# A nanobody on the strands of a DUF1653 protein

The surface our nanobody covers is mostly β-strand, with hydrophobic side chains set among lysines and arginines. It belongs to the target, a bacterial DUF1653 domain-containing protein.

Target: MAYMHKNSKGESYYLHGRMVTLRGGLKLKIFYFARKPKGKDEIEAIPDGYKVVENKRTGLPMLKKAK

Starting nanobody: QVQLVESGGGLVQAGGSLRLSCAASGRTFNTNIMGWFRQAQGKEREFVATIDFLLDKIYYTNSVKGRFTISRDDATNTVYLQMNSLKPEDTAIYYCAALRFLVNTEDGDLRIIEYWGQGTQVTVSS

Computed backbone of the complex, before any changes:
Amino acid sequence: MAYMHKNSKGESYYLHGRMVTLRGGLKLKIFYFARKPKGKDEIEAIPDGYKVVENKRTGLPMLKKAK
Amino acid sequence: QVQLVESGGGLVQAGGSLRLSCAASGRTFNTNIMGWFRQAQGKEREFVATIDFLLDKIYYTNSVKGRFTISRDDATNTVYLQMNSLKPEDTAIYYCAALRFLVNTEDGDLRIIEYWGQGTQVTVSS
């Protein structure tokens, strides 16, 4: 079950993460929010040490390192 | 939309040091990862070091750990690569890169847009 964040506009977003491989062998985990859970790549809780922030103009949530 | 300008390359003896700079301009507010890649003659471009500004994470390829340090200056939107204890194997064209992740929030599609600088040559003589 994906972690749900309701933004300041009342819109629900669901946390996802996936591993991507960039050229040159860089592997990293990308976190993103989508309006619907995709059934895969869903993350059930905010990872330790992170918080949700919102883009002030669009309300789009993102993960950011907590202090 | 993002322009990247590298500087600081050159010729140095093994064991020496160089500091690369990458100044970013344009629509940089949409990028959260910047870093360095390198390409030696006859080889594919490989990642060297990256920094994620939101997650506060730094990544290094194994061959440079302990010798190279990536850092940034938010005031000037500049990323640096301090290269110490240089080896002939570090000889390559070094490219600055910036990565923008685009998500379509309706279907969750994720796209990655890469911005590249022109490259700066680093040559380490034995």

Numbering runs sequentially along each chain, without an antibody scheme. Every structure here is a model, and every effect on binding is judged from the modelled interface, not measured. Each step makes replacements in the incumbent, the best nanobody so far.

## 1. Thr50Pro and Asp52Gln

We begin in CDR2, where Thr50 touches target Leu26 and Asp52 has no steady partner. The pair is predicted to be helpful and is carried forward. Pro50 reaches target Leu22 as well as Leu26, while Gln52 lies against target Leu28 and hydrogen-bonds to the Lys29 backbone. Better coverage of these leucines may matter, though we cannot divide the credit.

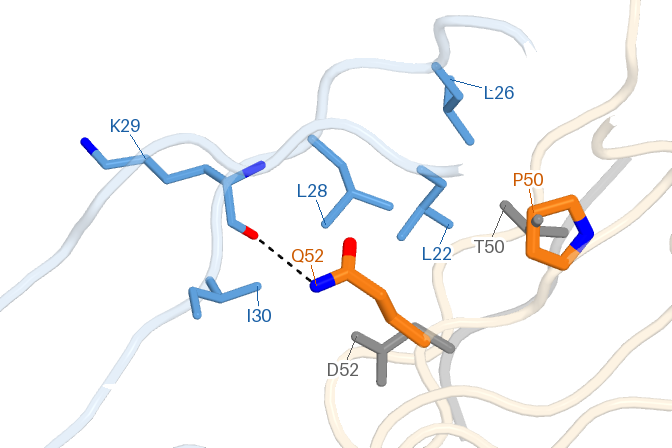
Thr50Pro and Asp52Gln near target Leu22, Leu26, Leu28 and Lys29, with old side chains gray, new ones orange and the target blue. The close-ups each come from a single predicted structure, whose polar contacts are dashed; the discussion ignores those that don't recur across predictions.

## 2. Gly108His

Gly108, in CDR3, only grazes target Tyr32 and Lys38. Predicted affinity rises, and this design becomes the incumbent. Histidine meets target His16, Tyr32 and Lys38, and hydrogen-bonds to Tyr32 and the Lys36 backbone. Its polar ring apparently fills space that glycine leaves empty.

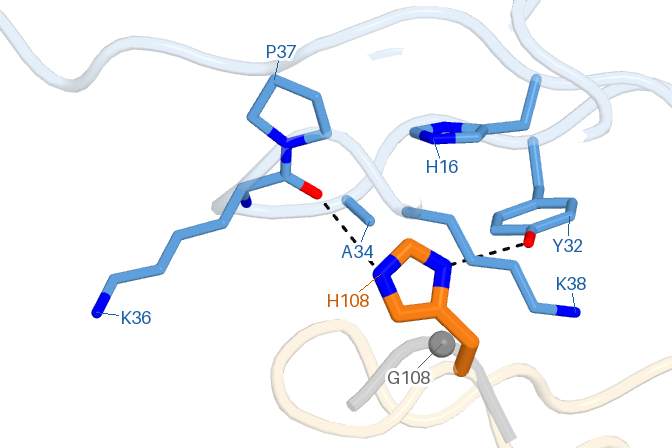
Gly108His among target His16, Tyr32, Lys36 and Lys38.

## 3. Arg27Ile and Leu54Gly

Arg27, in CDR1, has no lasting contact; Leu54, in CDR2, rests against target Met62 and Lys64 and pairs with the Lys65 backbone. This design ranks worse. Ile27 finds no partner, and Gly54 keeps only the backbone hydrogen bond. The lost leucine packing is the likelier cost.

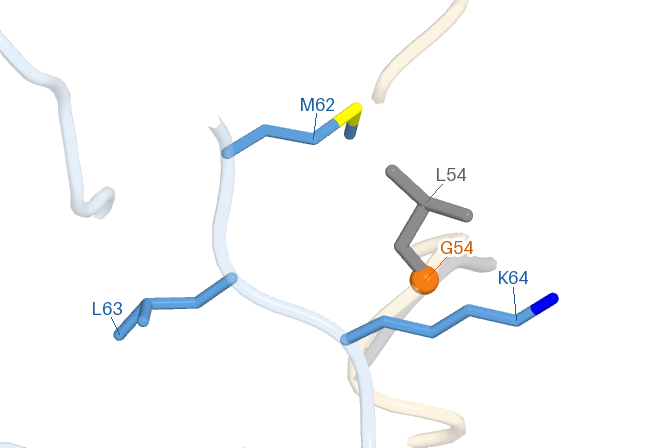
Leu54Gly beside target Met62, Leu63 and Lys64.

## 4. Gln52Asn and Leu55Tyr

Gln52 holds target Leu28 and the Lys29 backbone, and neighboring Leu55 touches target Phe31, Tyr50 and Leu63. Predicted affinity is about unchanged, so the incumbent stays. The shorter Asn52 loses its contacts, while Tyr55 trades target Leu63 for Ile30 and hydrogen-bonds to the Phe31 backbone. Loss and gain may cancel.

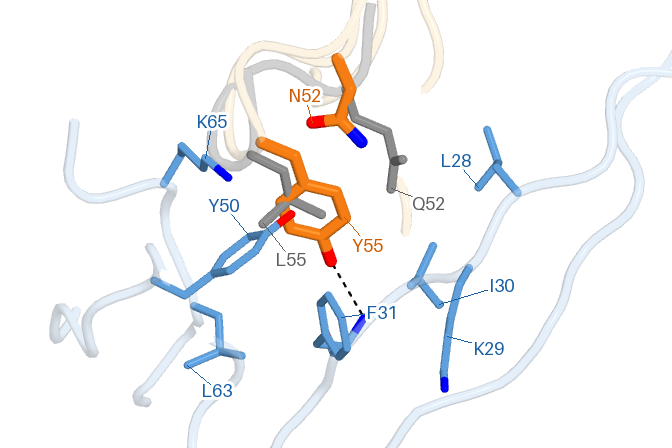
Gln52Asn and Leu55Tyr near target Leu28, Lys29, Phe31 and Tyr50.

## 5. Pro50Leu and Leu99Tyr

Pro50 spans target Leu22 and Leu26, and Leu99 in CDR3 also touches Leu22. Together the replacements are predicted to be harmful. Tyr99 still meets target Leu22, but Leu50 keeps only Leu26. Either proline's compact shape fits better or the tyrosine hydroxyl suits these greasy surroundings poorly; this step cannot say which.

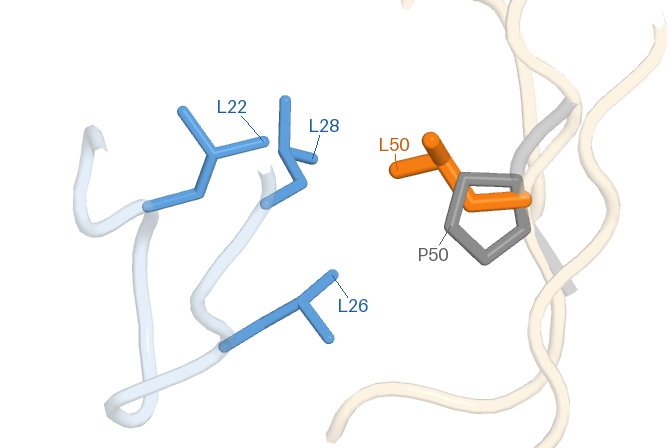
Pro50Leu facing target Leu22, Leu26 and Leu28.

## 6. Ile33Arg

Ile33, in CDR1, sits against target Leu22 and Leu28. The replacement is predicted to destabilize the complex severely. The nanobody shifts, and Arg33 merely brushes target Met62. A long, charged side chain probably cannot settle between those leucines.

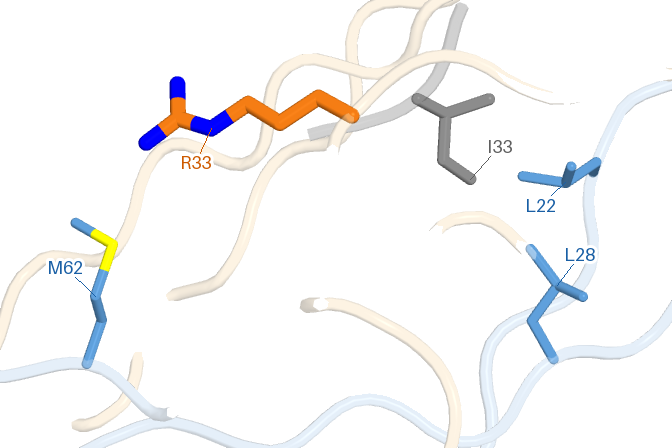
Ile33Arg with target Leu22, Leu28 and Met62.

## 7. Tyr59Glu, Thr105Leu and Leu110Ile

Tyr59, in CDR2, covers target Leu26 and Leu28. In CDR3, Thr105 touches target Tyr13 and Ala34 and pairs with the Arg35 backbone, while Leu110 meets target Arg18 and Ile30. Predicted affinity falls. Glu59 loses target Leu28, Leu105 retains only Ala34, and Ile110 adds Tyr32. The losses at 59 and 105 are both plausible causes.

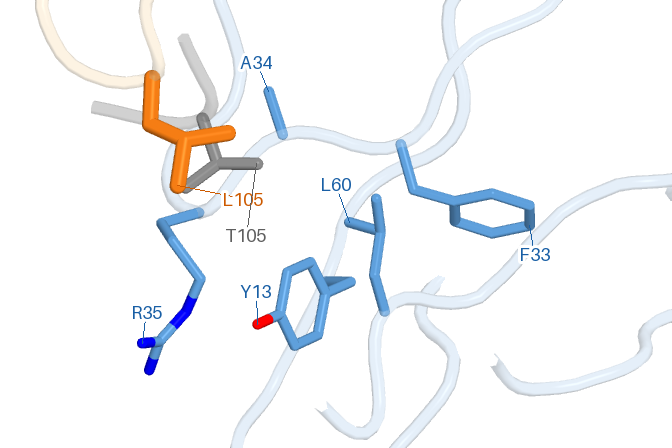
Thr105Leu near target Tyr13, Ala34 and Arg35.

## 8. Arg27Tyr

Arg27 makes no steady contact, though it lies near the like charge of target Arg57. The replacement is predicted to be harmless, but no better, and is not kept. Tyrosine finds no partner either, suggesting that this position contributes little.

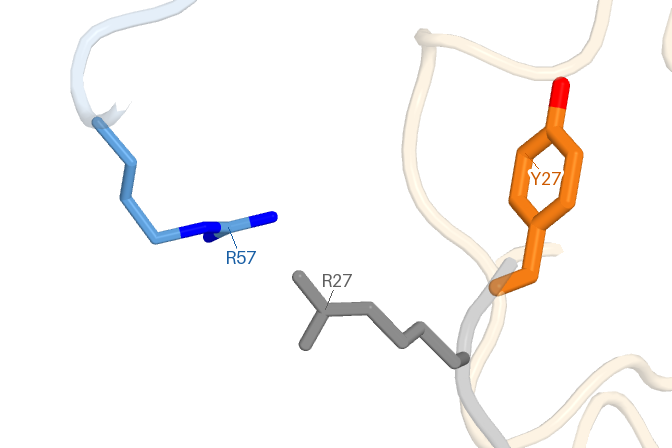
Arg27Tyr and target Arg57.

## 9. Phe101Arg

Phe101, in CDR3, lies across target Val20 and Ile30. With arginine, the nanobody is predicted to bind worse. Only the target Ile30 contact survives here. A flexible, charged side chain is presumably a poor substitute for a ring on this hydrophobic patch.

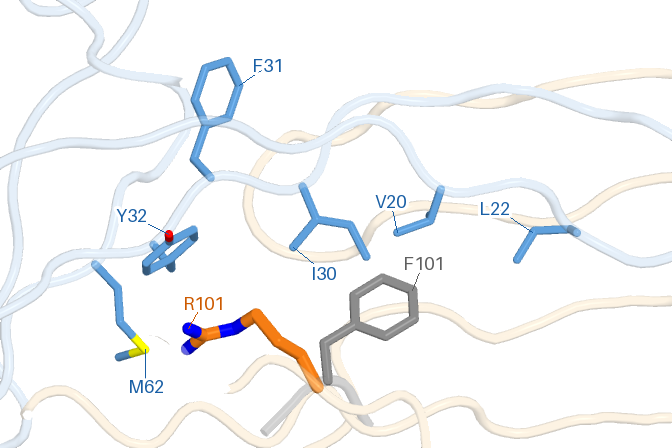
Phe101Arg over target Val20 and Ile30.

## 10. Leu54Glu, Leu55Ile and Glu106Asp

Leu54 and Leu55 together cover target Phe31, Tyr50 and Met62 through Lys64; Glu106, in CDR3, leans on target Arg35. The combination ranks worse. Glu54 keeps just its backbone hydrogen bond, despite the nearby lysines. Ile55 holds only target Tyr50, and Asp106 scarcely reaches Arg35. Packing thins at every replaced position, which probably explains the result.

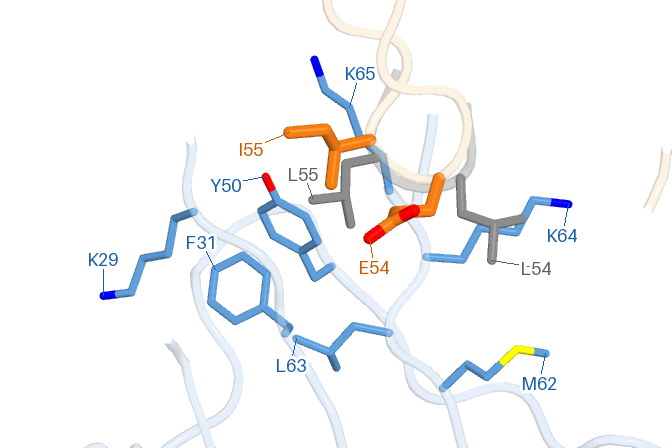
Leu54Glu and Leu55Ile near target Phe31, Tyr50, Met62 and Lys64.

## 11. Asp56Thr, Lys57Trp and Tyr59Leu

Along CDR2, Asp56 touches target Lys65, Lys57 skims target Tyr50, and Tyr59 covers target Leu26 and Leu28. Predicted affinity falls sharply. The nanobody sits differently, with Thr56 on target Ile30, Trp57 on Phe31 and Leu59 out of contact. The new contacts evidently do not make up for the disrupted hold on the leucines.

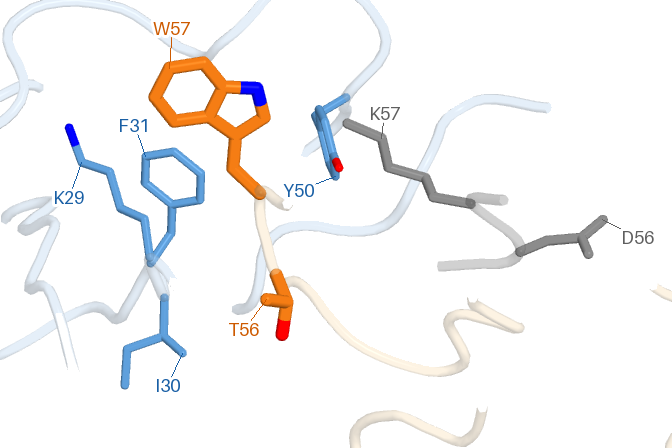
Asp56Thr and Lys57Trp near target Ile30, Phe31 and Tyr50, with the old binder laid onto the new pose.

## 12. Val103Tyr

Val103, in CDR3, rests on target Tyr32. This replacement is predicted to destabilize the complex. Tyr103 still touches that ring, but the nanobody's His108 loses both its packing and its hydrogen bond there. The larger side chain seems to crowd out a useful neighbor.

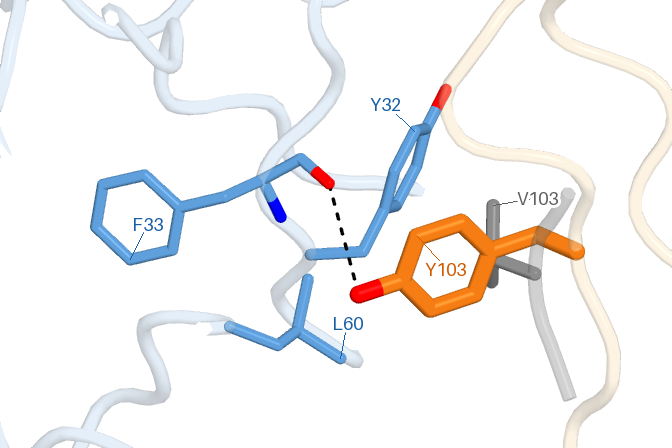
Val103Tyr beside target Tyr32.

## 13. Leu54Met, Tyr59His and His108Tyr

Leu54 touches target Met62 and Lys64, Tyr59 covers target Leu26 and Leu28, and His108 engages target His16, Tyr32, Lys36 and Lys38. The design is predicted to bind worse. Met54 and His59 preserve their contacts, whereas Tyr108 loses target His16 and Tyr32 while gaining a hydrogen bond with Arg18. That points to position 108, without isolating it.

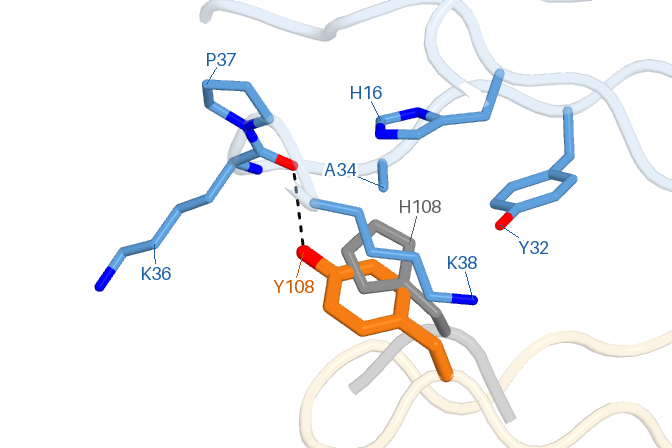
His108Tyr among target His16, Tyr32, Lys36 and Lys38.

## 14. Phe29Ile

Phe29, in CDR1, makes only glancing contact with target Asn55. The design ranks about level with the incumbent, which remains. Ile29 has no steady partner, so there was probably little to lose.

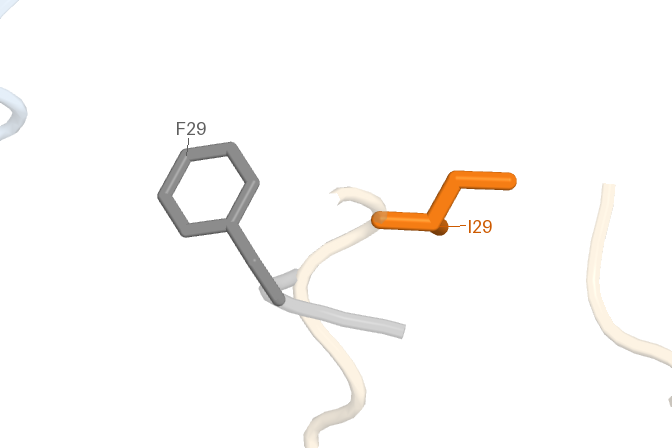
Phe29Ile, with the old binder laid onto the new pose and no target residue close enough to draw.

## 15. Leu54Val

Now Leu54 changes alone, from its place against target Met62, Lys64 and the Lys65 backbone. Valine is predicted to be harmful. It gives up those contacts and touches target Leu63, which the nanobody's Leu55 loses. Hydrophobicity alone seems insufficient; length and branching probably matter too.

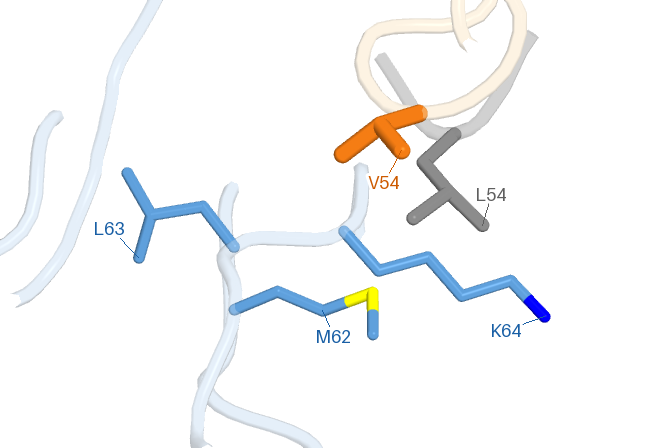
Leu54Val beside target Met62, Leu63 and Lys64.

## 16. Ile33Leu, Leu99Phe and Thr105Pro

Ile33 touches target Leu22 and Leu28, Leu99 touches Leu22, and Thr105 meets target Tyr13, Ala34 and the Arg35 backbone. The trio is predicted to stabilize the complex, giving us a new incumbent. Leu33 keeps target Leu28, and Phe99 keeps Leu22. Pro105 retains the backbone hydrogen bond but now lies against target Leu60. Elsewhere, the nanobody's Leu54 gains target Tyr50. Proline may stiffen CDR3, but no single replacement can claim the gain.

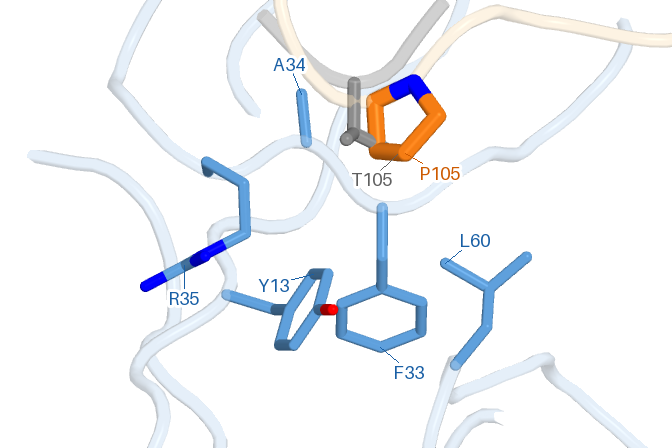
Thr105Pro near target Tyr13, Ala34, Arg35 and Leu60.

## 17. Leu54Met, Tyr59Thr and Phe101Tyr

In this incumbent, Leu54 touches target Tyr50, Leu63 and Lys64, Tyr59 covers target Leu26 and Leu28, and Phe101 spans target Leu22, Leu28 and Ile30. The variant ranks far worse. Met54 hardly reaches target Tyr50, Thr59 loses contact, and Tyr101 keeps only Ile30. The nanobody's Gln52 also lets go, so uncovering target Leu28 from several sides may be the main cost.

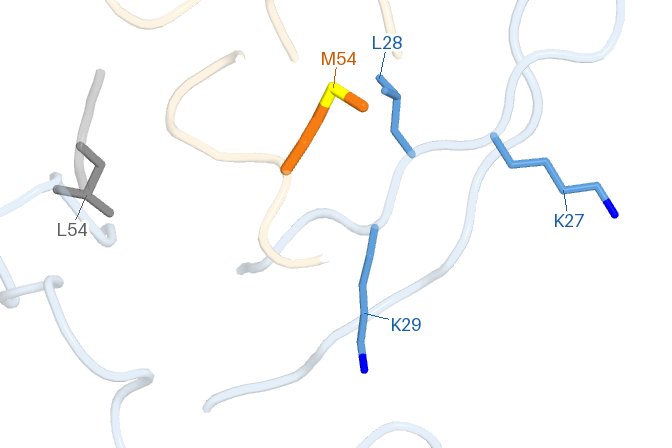
Leu54Met with target Lys27, Leu28 and Lys29, the old binder laid onto the new pose.

## 18. Leu33Arg

Leu33 rests against target Leu28. Predicted affinity falls steeply with arginine. Arg33 finds no steady partner, and the nanobody's Gln52 loses target Leu28 and the Lys29 backbone. As in step 6, charge and length appear ill suited to this spot.

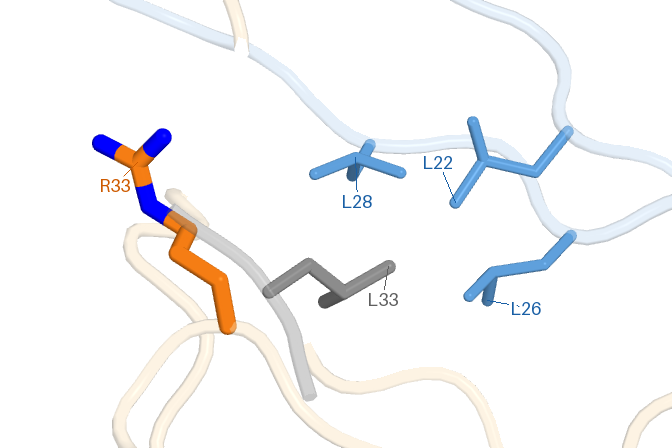
Leu33Arg facing target Leu22, Leu26 and Leu28.

## What this target wants

The best design comes from step 16 and carries Ile33Leu, Thr50Pro, Asp52Gln, Leu99Phe, Thr105Pro and Gly108His. It is predicted to bind far better than the start, with a confidently modelled interface.

Final nanobody: QVQLVESGGGLVQAGGSLRLSCAASGRTFNTNLMGWFRQAQGKEREFVAPIQFLLDKIYYTNSVKGRFTISRDDATNTVYLQMNSLKPEDTAIYYCAAFRFLVNPEDHDLRIIEYWGQGTQVTVSS

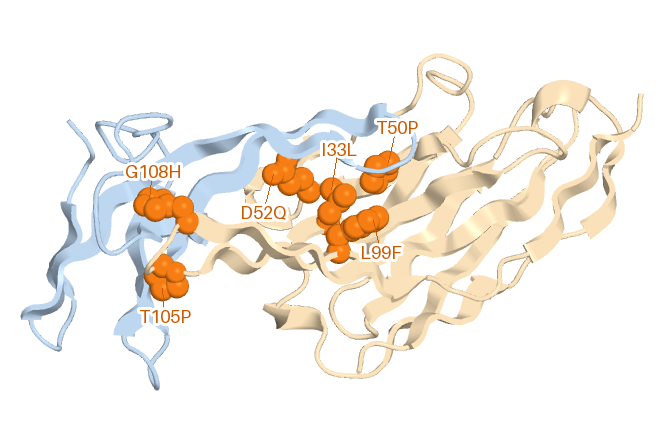
The final complex, target pale blue and nanobody pale orange, with side chains that differ from the start as orange spheres.

The predictions favor hydrophobic cover over target Leu22, Leu26, Leu28 and Ile30, supplied by the nanobody's Leu33, Pro50, Tyr59, Phe99 and Phe101, with Gln52 reaching the target's Lys29 backbone. They favor leucine at nanobody position 54, a small side chain at 103, and histidine at 108 to hydrogen-bond with target Tyr32 and the Lys36 backbone. Pro105 keeps the backbone pairing with target Arg35, and the nanobody's Asp56 and Glu114 form salt bridges with target Lys65 and Arg23. Support for positions 50, 52, 59, 99 and 105 comes only from combined replacements.

The predictions disfavor arginine at nanobody positions 33 and 101, shortening Leu54, and a bulky ring at 103. Positions 27 and 29 appear to offer little either way.